# Mutating a nanobody against bis(5'-nucleosyl)-tetraphosphatase

Our target is bacterial bis(5'-nucleosyl)-tetraphosphatase (symmetrical), possibly just one domain of it: MATYLIGDVHGCYDELIALLHQVEFTPGSDTLWLTGDLVARGPGSLEVLRYVKSLGDCVRLVLGNHDLHLLAVFAGISRNKPKDRLTPLLEAPDADELLNWLRRQPLLQVDEEKKLVMAHAGITPQWDLQTAKDWRARC

Our starting nanobody, numbered sequentially rather than by an antibody scheme: QVQLAESGGGLVQPGGSLRLSCSASGGTSRILRMGWYRQAPGKQRELVASIGIRLDGDTNYADSVKGRFTISRDNVEKRVYLEMNNLKPEDTAVYYCNAYTATGDYWGQGTQVTVSS

A model of the two together, with the target as the first chain:
Amino acid sequence: MATYLIGDVHGCYDELIALLHQVEFTPGSDTLWLTGDLVARGPGSLEVLRYVKSLGDCVRLVLGNHDLHLLAVFAGISRNKPKDRLTPLLEAPDADELLNWLRRQPLLQVDEEKKLVMAHAGITPQWDLQTAKDWRARC
Amino acid sequence: QVQLAESGGGLVQPGGSLRLSCSASGGTSRILRMGWYRQAPGKQRELVASIGIRLDGDTNYADSVKGRFTISRDNVEKRVYLEMNNLKPEDTAVYYCNAYTATGDYWGQGTQVTVSS
Repeated sequence: MATYLIGDVHGCYDELIALLHQVEFTPGSDTLWLTGDLVARGPGSLEVLRYVKSLGDCVRLVLGNHDLHLLAVFAGISRNKPKDRLTPLLEAPDADELLNWLRRQPLLQVDEEKKLVMAHAGITPQWDLQTAKDWRARC
Repeated sequence: QVQLAESGGGLVQPGGSLRLSCSASGGTSRILRMGWYRQAPGKQRELVASIGIRLDGDTNYADSVKGRFTISRDNVEKRVYLEMNNLKPEDTAVYYCNAYTATGDYWGQGTQVTVSS
């Protein structure tokens, strides 16, 4: 049973999958903590959201700035920027399901048993946590 | 492509009411936000009211119309309505329906609203 910490995925789906395979991440046994910024920039924002949502209780997620920007674009509050590569996600047949799920995710995660607090700015050192690895997916 | 059709404009006396309607067709699942803009002679087009389509339907109003105008939506029919009450001469303009998508905006041809005694 391991806890993996991954940040700044930024739509890098193939890289995320390769990293999880490399560390032998096992859904149902291992826990994945995602520090936000799952989407934008990389080509696979849609695939990242589909995958992360499919993990259910195996994942703990906080929203980052680019995730909030995606939600603002989907709400029609902000303009889409083509360089963010969000259009395939925004126009996907399951966009409403994915983004209603995403907007329910917190800005802060607390695990009282592990004495762990996570926000997009990082993990606070108030805990008796085993060493977590900080990974960056890169496209 | 998204196509928009406005209706409900006309001539009304000050203090009167009108209800504008806009229907969307073609690619309507792509629409993120709909709303109304207006353009008076010699002025730039300005936002009147808008409403989100995909989430909770948040609304935004120009300060000049708050408390007098109400935007609403029918997401099943992909229509938006603008209920305009207590109309004033300065509300006289061509009113345009707008639909915003990830790839850009779509506009109706406009409907004239004239408030004059």

Nothing here is measured experimentally; the structures and the effects on binding are all computational predictions.

## Leu32 to Tyr

Let's begin in the binder's CDR1, where Leu32 rests against the target's Val73 and Phe74. With tyrosine in its place, the binder is predicted to bind far less tightly. Tyr32 touches only Phe74, and a salt bridge between binder Asp56 and target Arg103 disappears. Perhaps the ring is too bulky here. The starting design remains the running best.

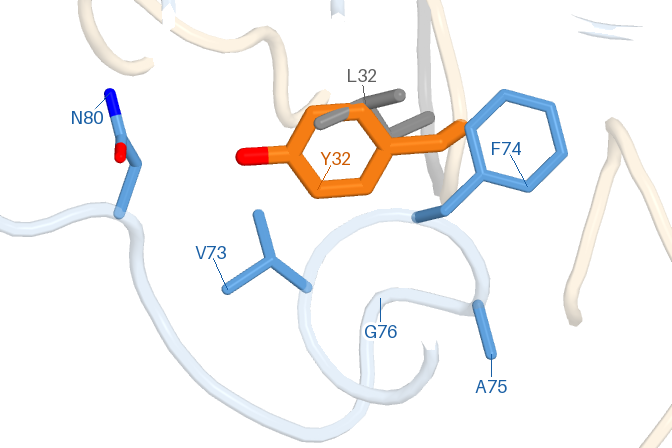
Leu32 to Tyr near target Val73 and Phe74, with the old side chain gray, the new one orange and target residues blue. The close-ups each come from a single predicted structure, whose polar contacts are dashed; the description keeps to bonds found in a majority of the models.

## Arg54 to Ser

In CDR2, Arg54 lies against target Phe74 and forms a salt bridge with Asp96. We set the serine variant against the running best, and its predicted binding is inferior. Ser54 still touches Phe74 and hydrogen-bonds to its backbone, while binder Arg30 trades its salt bridge with target Glu91 for other contacts. These gains apparently cannot replace the lost charge pairs.

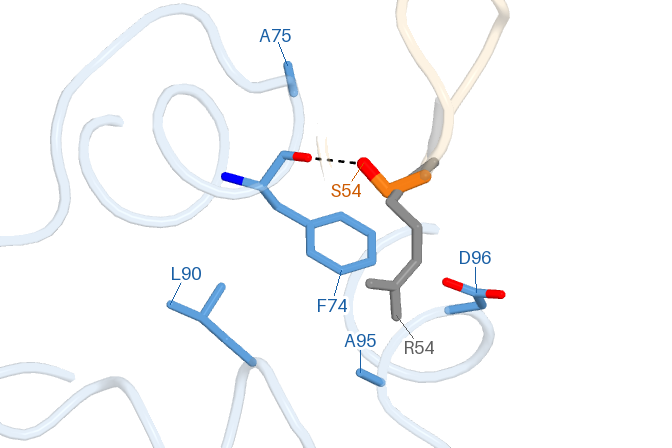
Arg54 to Ser, with target Phe74 and Asp96.

## Leu32 to Ser

Now serine replaces the leucine that touches target Val73 and Phe74. In this variant, predicted recognition of the target is far poorer. No reliable bound arrangement emerges, so we can only infer that a small polar side chain leaves this hydrophobic patch uncovered.

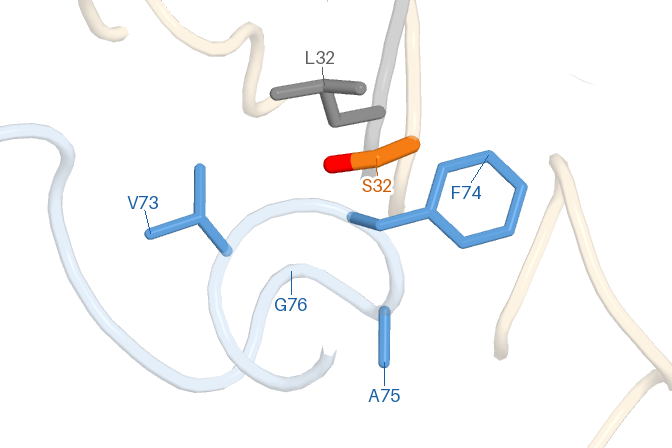
Leu32 to Ser, beside target Val73 and Phe74.

## Gly52 to Asn and Thr103 to Ser

This trial changes two binder residues: Gly52 in CDR2 grazes target Ala75, and Thr103 in CDR3 brushes target Thr87 and Glu91. With both mutations, the binder is expected to hold on far less tightly. Yet Asn52 now sits against Ala75 and hydrogen-bonds to its backbone, while Ser103 keeps the same faint contacts. The contacts don't explain the loss, and we can't assign it to either mutation.

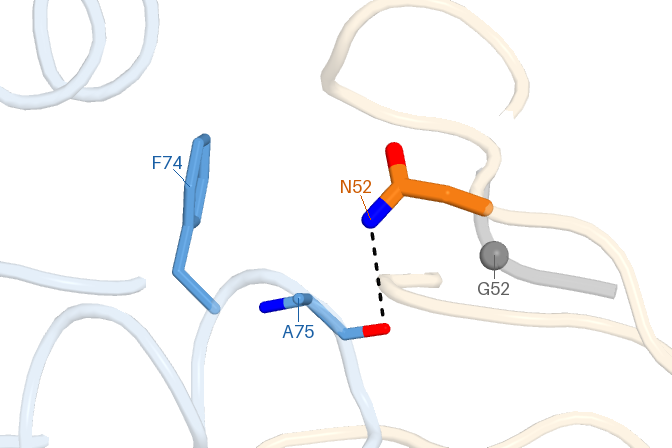
Gly52 to Asn, with target Phe74 and Ala75.

## Arg54 to Gly and Tyr100 to Phe

Recall that Arg54 meets target Phe74 and Asp96. Tyr100, in CDR3, leans on target Gly76 and Arg79 and hydrogen-bonds to the backbone of Asn80. Set against the running best, the double variant's computed binding is inferior.

Gly54 hardly reaches either partner. Phe100 loses the hydrogen bond and adds contact with target Ser78. Binder Arg30 also rearranges, switching its salt bridge from target Glu91 to Asp96. Losing Arg54 is a plausible cause, given the serine result, but this trial alone can't separate the mutations.

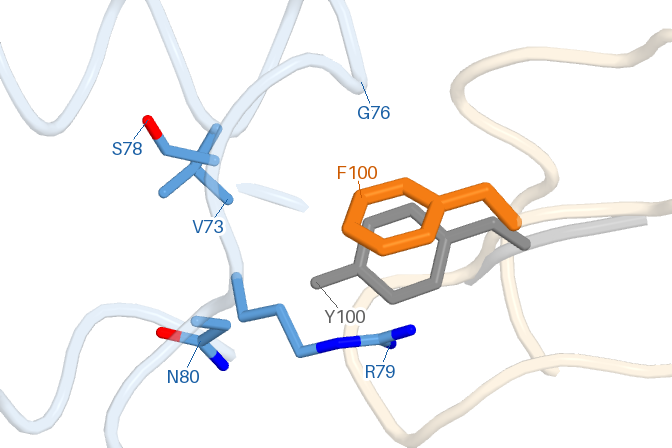
Tyr100 to Phe, with target Gly76, Ser78, Arg79 and Asn80.

## Leu32 to Gly

What happens when glycine takes Leu32's place against target Val73 and Phe74? Modelled recognition is far poorer, and the nanobody finds no convincing position on the target. Glycine has no side chain to bury and makes a loop more flexible; either could contribute.

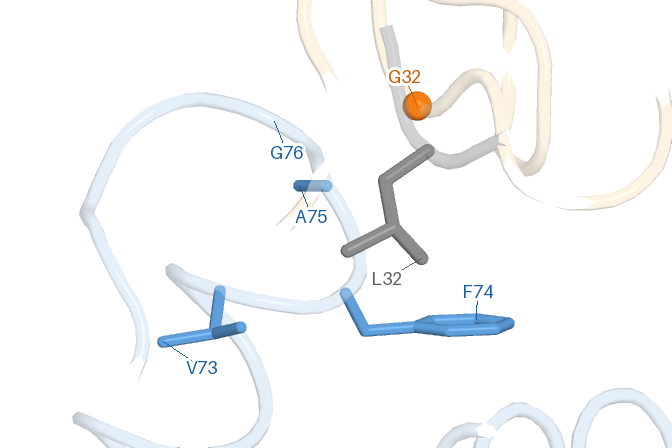
Leu32 to Gly, near target Val73 and Phe74.

## Leu55 to Tyr and Asp105 to Ala

Leu55, in CDR2, contacts target Phe74, Ala75 and Arg103. Asp105, in CDR3, forms a salt bridge with target Arg79. With these two mutations, the binder is predicted to bind far less tightly, and we get no trustworthy complex to inspect. Alanine cannot make the salt bridge, and tyrosine may bury its hydroxyl unfavorably, but we can't tell which matters.

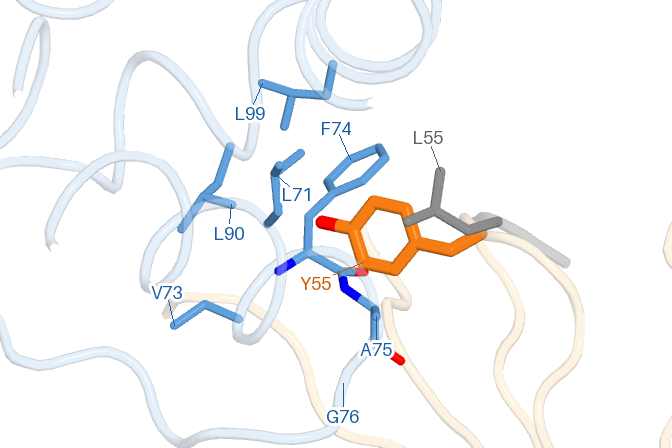
Leu55 to Tyr, laid onto the earlier design's pose, near target Leu71, Phe74, Ala75 and Leu99.

## Leu32 to Asp

Next, aspartate replaces Leu32 opposite target Val73 and Phe74. Compared with the running best, still our starting design, its predicted binding is far inferior. Its placement is too uncertain to read contacts from, though putting a charge against hydrophobic side chains is probably costly.

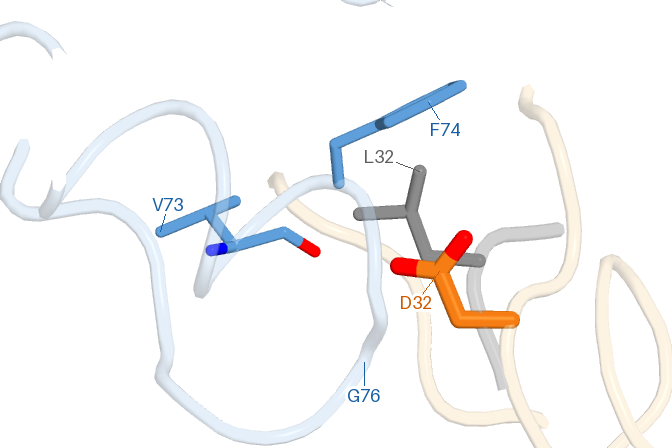
Leu32 to Asp, with target Val73, Phe74 and Gly76.

## Tyr100 to Phe

Here Tyr100 changes alone. It touches target Gly76 and Arg79 and hydrogen-bonds to the Asn80 backbone. In the phenylalanine variant, predicted recognition is better, and this becomes the running best.

The ring keeps Gly76 and Arg79 and gives up the hydrogen bond, which perhaps never repays the cost of stripping water from the hydroxyl. This also points to Gly54 as the liability in the earlier pair.

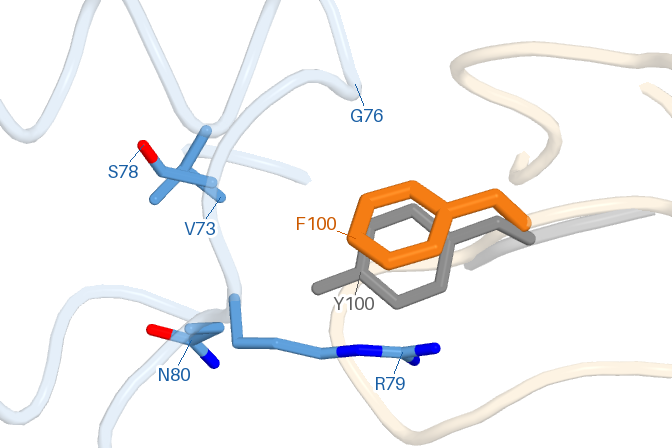
Tyr100 to Phe, beside target Gly76, Arg79 and Asn80.

## Asp56 to Tyr

Carrying Phe100 forward, we turn to Asp56 in CDR2, the salt-bridge partner of target Arg103. With tyrosine there, the binder is expected to bind less tightly. Tyr56 lies against Arg103 and hydrogen-bonds to it, while binder Leu55 loses touch with target Ala75. A neutral partner seems to suit this arginine less than a negative one. We keep Asp56.

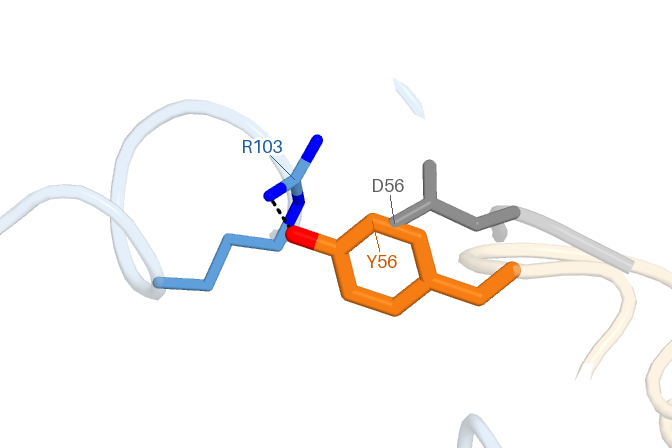
Asp56 to Tyr, with target Arg103.

## Leu55 to Phe

Phenylalanine now replaces Leu55, which touches target Phe74, Ala75 and Arg103. We set this variant against the running best, and its computed binding is superior, so Phe55 is carried forward.

The ring keeps those contacts and also reaches the target's helical residues Leu71, Leu99 and Asn100. It probably covers this largely hydrophobic surface more fully. The earlier tyrosine has a similar ring, so that trial's loss may reflect its hydroxyl or the accompanying Asp105 to Ala.

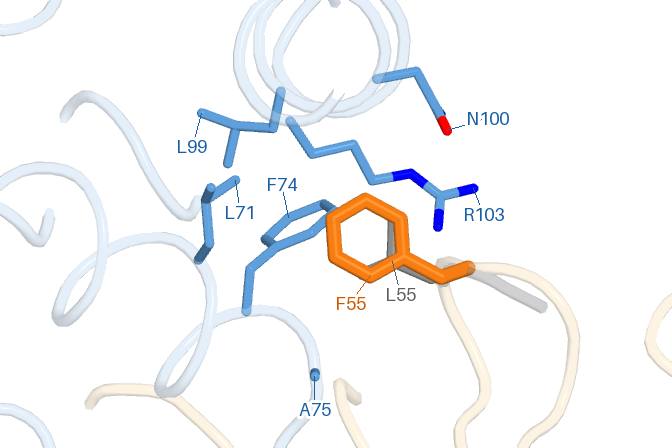
Leu55 to Phe, among target Leu71, Phe74, Ala75, Leu99, Asn100 and Arg103.

## Arg54 to Met

We return to Arg54, which touches target Phe74 and pairs with Asp96. In the methionine variant, predicted recognition is poorer, so arginine stays. Met54 keeps Phe74 but cannot pair with Asp96, and binder Arg30 again exchanges its salt bridge to target Glu91 for other contacts. Together with serine and glycine, this suggests that the position needs charge, and length alone won't do.

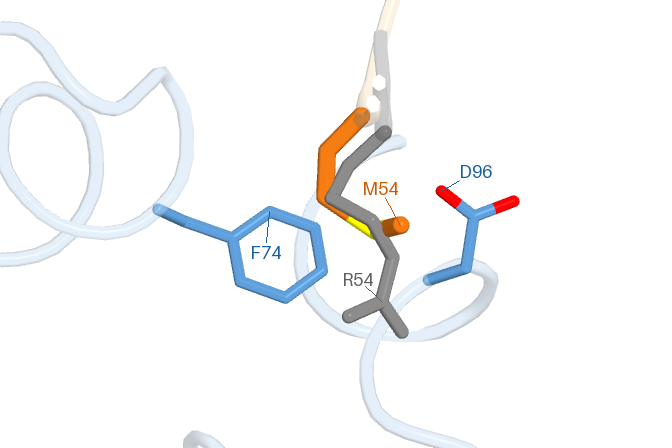
Arg54 to Met, near target Phe74 and Asp96.

## Arg33 to Gln and Phe100 to Ile

Arg33, in CDR1, hydrogen-bonds to the backbone of target Ala75 and touches Gly76. Binder Phe100 rests on target Gly76 and Arg79. With both mutations, the binder is predicted to bind more tightly, and we have a new running best.

Gln33 still touches Gly76 and now hydrogen-bonds to that residue's backbone, while Ile100 contacts only Arg79. Elsewhere, binder Phe55 picks up contact with target Leu71 in this comparison, binder Ala102 gains target Thr87 and Glu91, and binder Leu32 leaves target Val73. Removing a positive charge near the loop carrying Arg79 may help, as may a closer fit, but neither mutation can claim the credit alone.

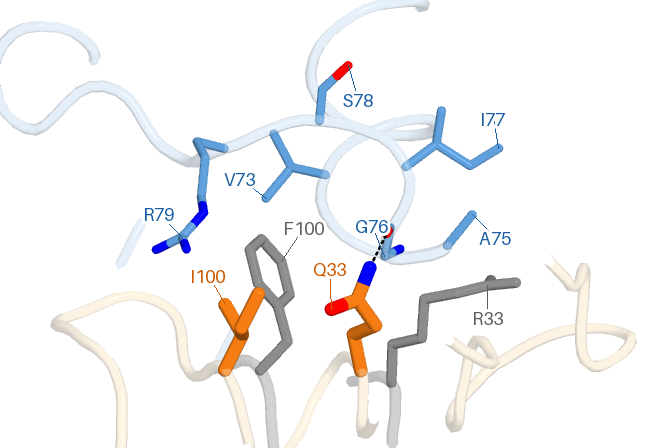
Arg33 to Gln and Phe100 to Ile, with target Ala75, Gly76 and Arg79.

## Leu32 to Asn and Ile100 to Met

Leu32 now rests on target Phe74, and Ile100 on target Arg79. Against the running best, this double variant's modelled binding is far inferior. Met100 keeps Arg79, but Asn32 only skims the target from Val73 to Gly76. Binder Arg30 and Ala102 both lose packing against target Glu91, and Ala102 also leaves Thr87. Earlier trials make Asn32 the likelier cause, though it isn't tested alone.

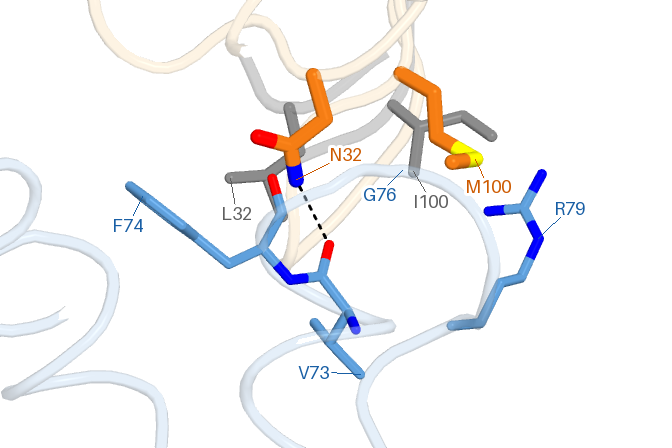
Leu32 to Asn and Ile100 to Met, with target Val73, Phe74, Gly76 and Arg79.

## Leu32 to Val and Asp56 to Pro

This trial changes the leucine on target Phe74 and the aspartate paired with target Arg103. Predicted recognition is far poorer, with no dependable picture of the complex. Valine may be too short, while proline removes a charge and constrains the backbone; we can't separate these effects.

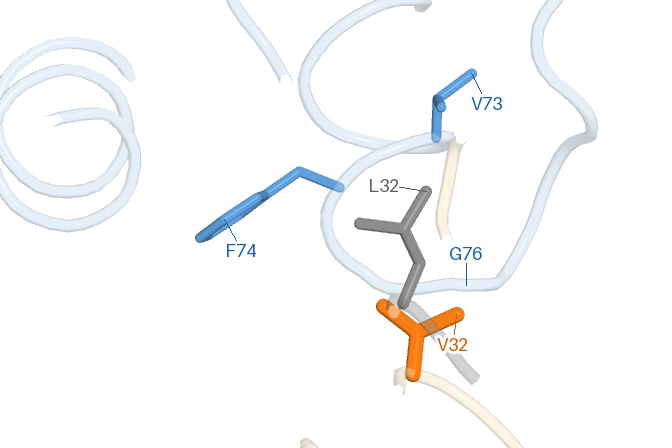
Leu32 to Val, near target Val73, Phe74 and Gly76.

## Arg33 to Gln, Leu55 to Phe and Tyr100 to Ile together

The best design overall carries these three mutations. It has a confidently modelled interface and is predicted to bind far better than the start.

Here is its sequence: QVQLAESGGGLVQPGGSLRLSCSASGGTSRILQMGWYRQAPGKQRELVASIGIRFDGDTNYADSVKGRFTISRDNVEKRVYLEMNNLKPEDTAVYYCNAITATGDYWGQGTQVTVSS

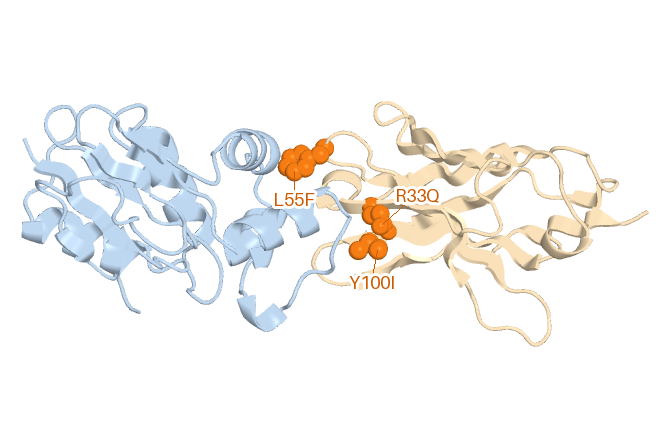
The whole final complex, with the target pale blue, the binder pale orange and side chains that differ from the start as orange spheres.

So what does this target want? The predictions favor hydrophobic cover around its Phe74: leucine at binder position 32, and phenylalanine at 55, reaching toward target Leu71 and Leu99.

Around that center, they favor complementary charges. Binder Arg54 pairs with target Asp96, and binder Asp56 with target Arg103. The best design also keeps Arg30 on target Glu91, Asp105 on target Arg79, and Ala102's backbone bond to target Asn80, though none of these is tested alone. At binder position 100, the predictions favor a nonpolar side chain against target Arg79, with the best result from isoleucine alongside Gln33, which bonds to the target's Gly76 backbone.

They argue against making Leu32 aromatic, tiny, polar or charged, and against neutralizing Arg54 or Asp56. And be wary of judging a mutation by a new hydrogen bond: several variants gain one and are still predicted to bind less tightly.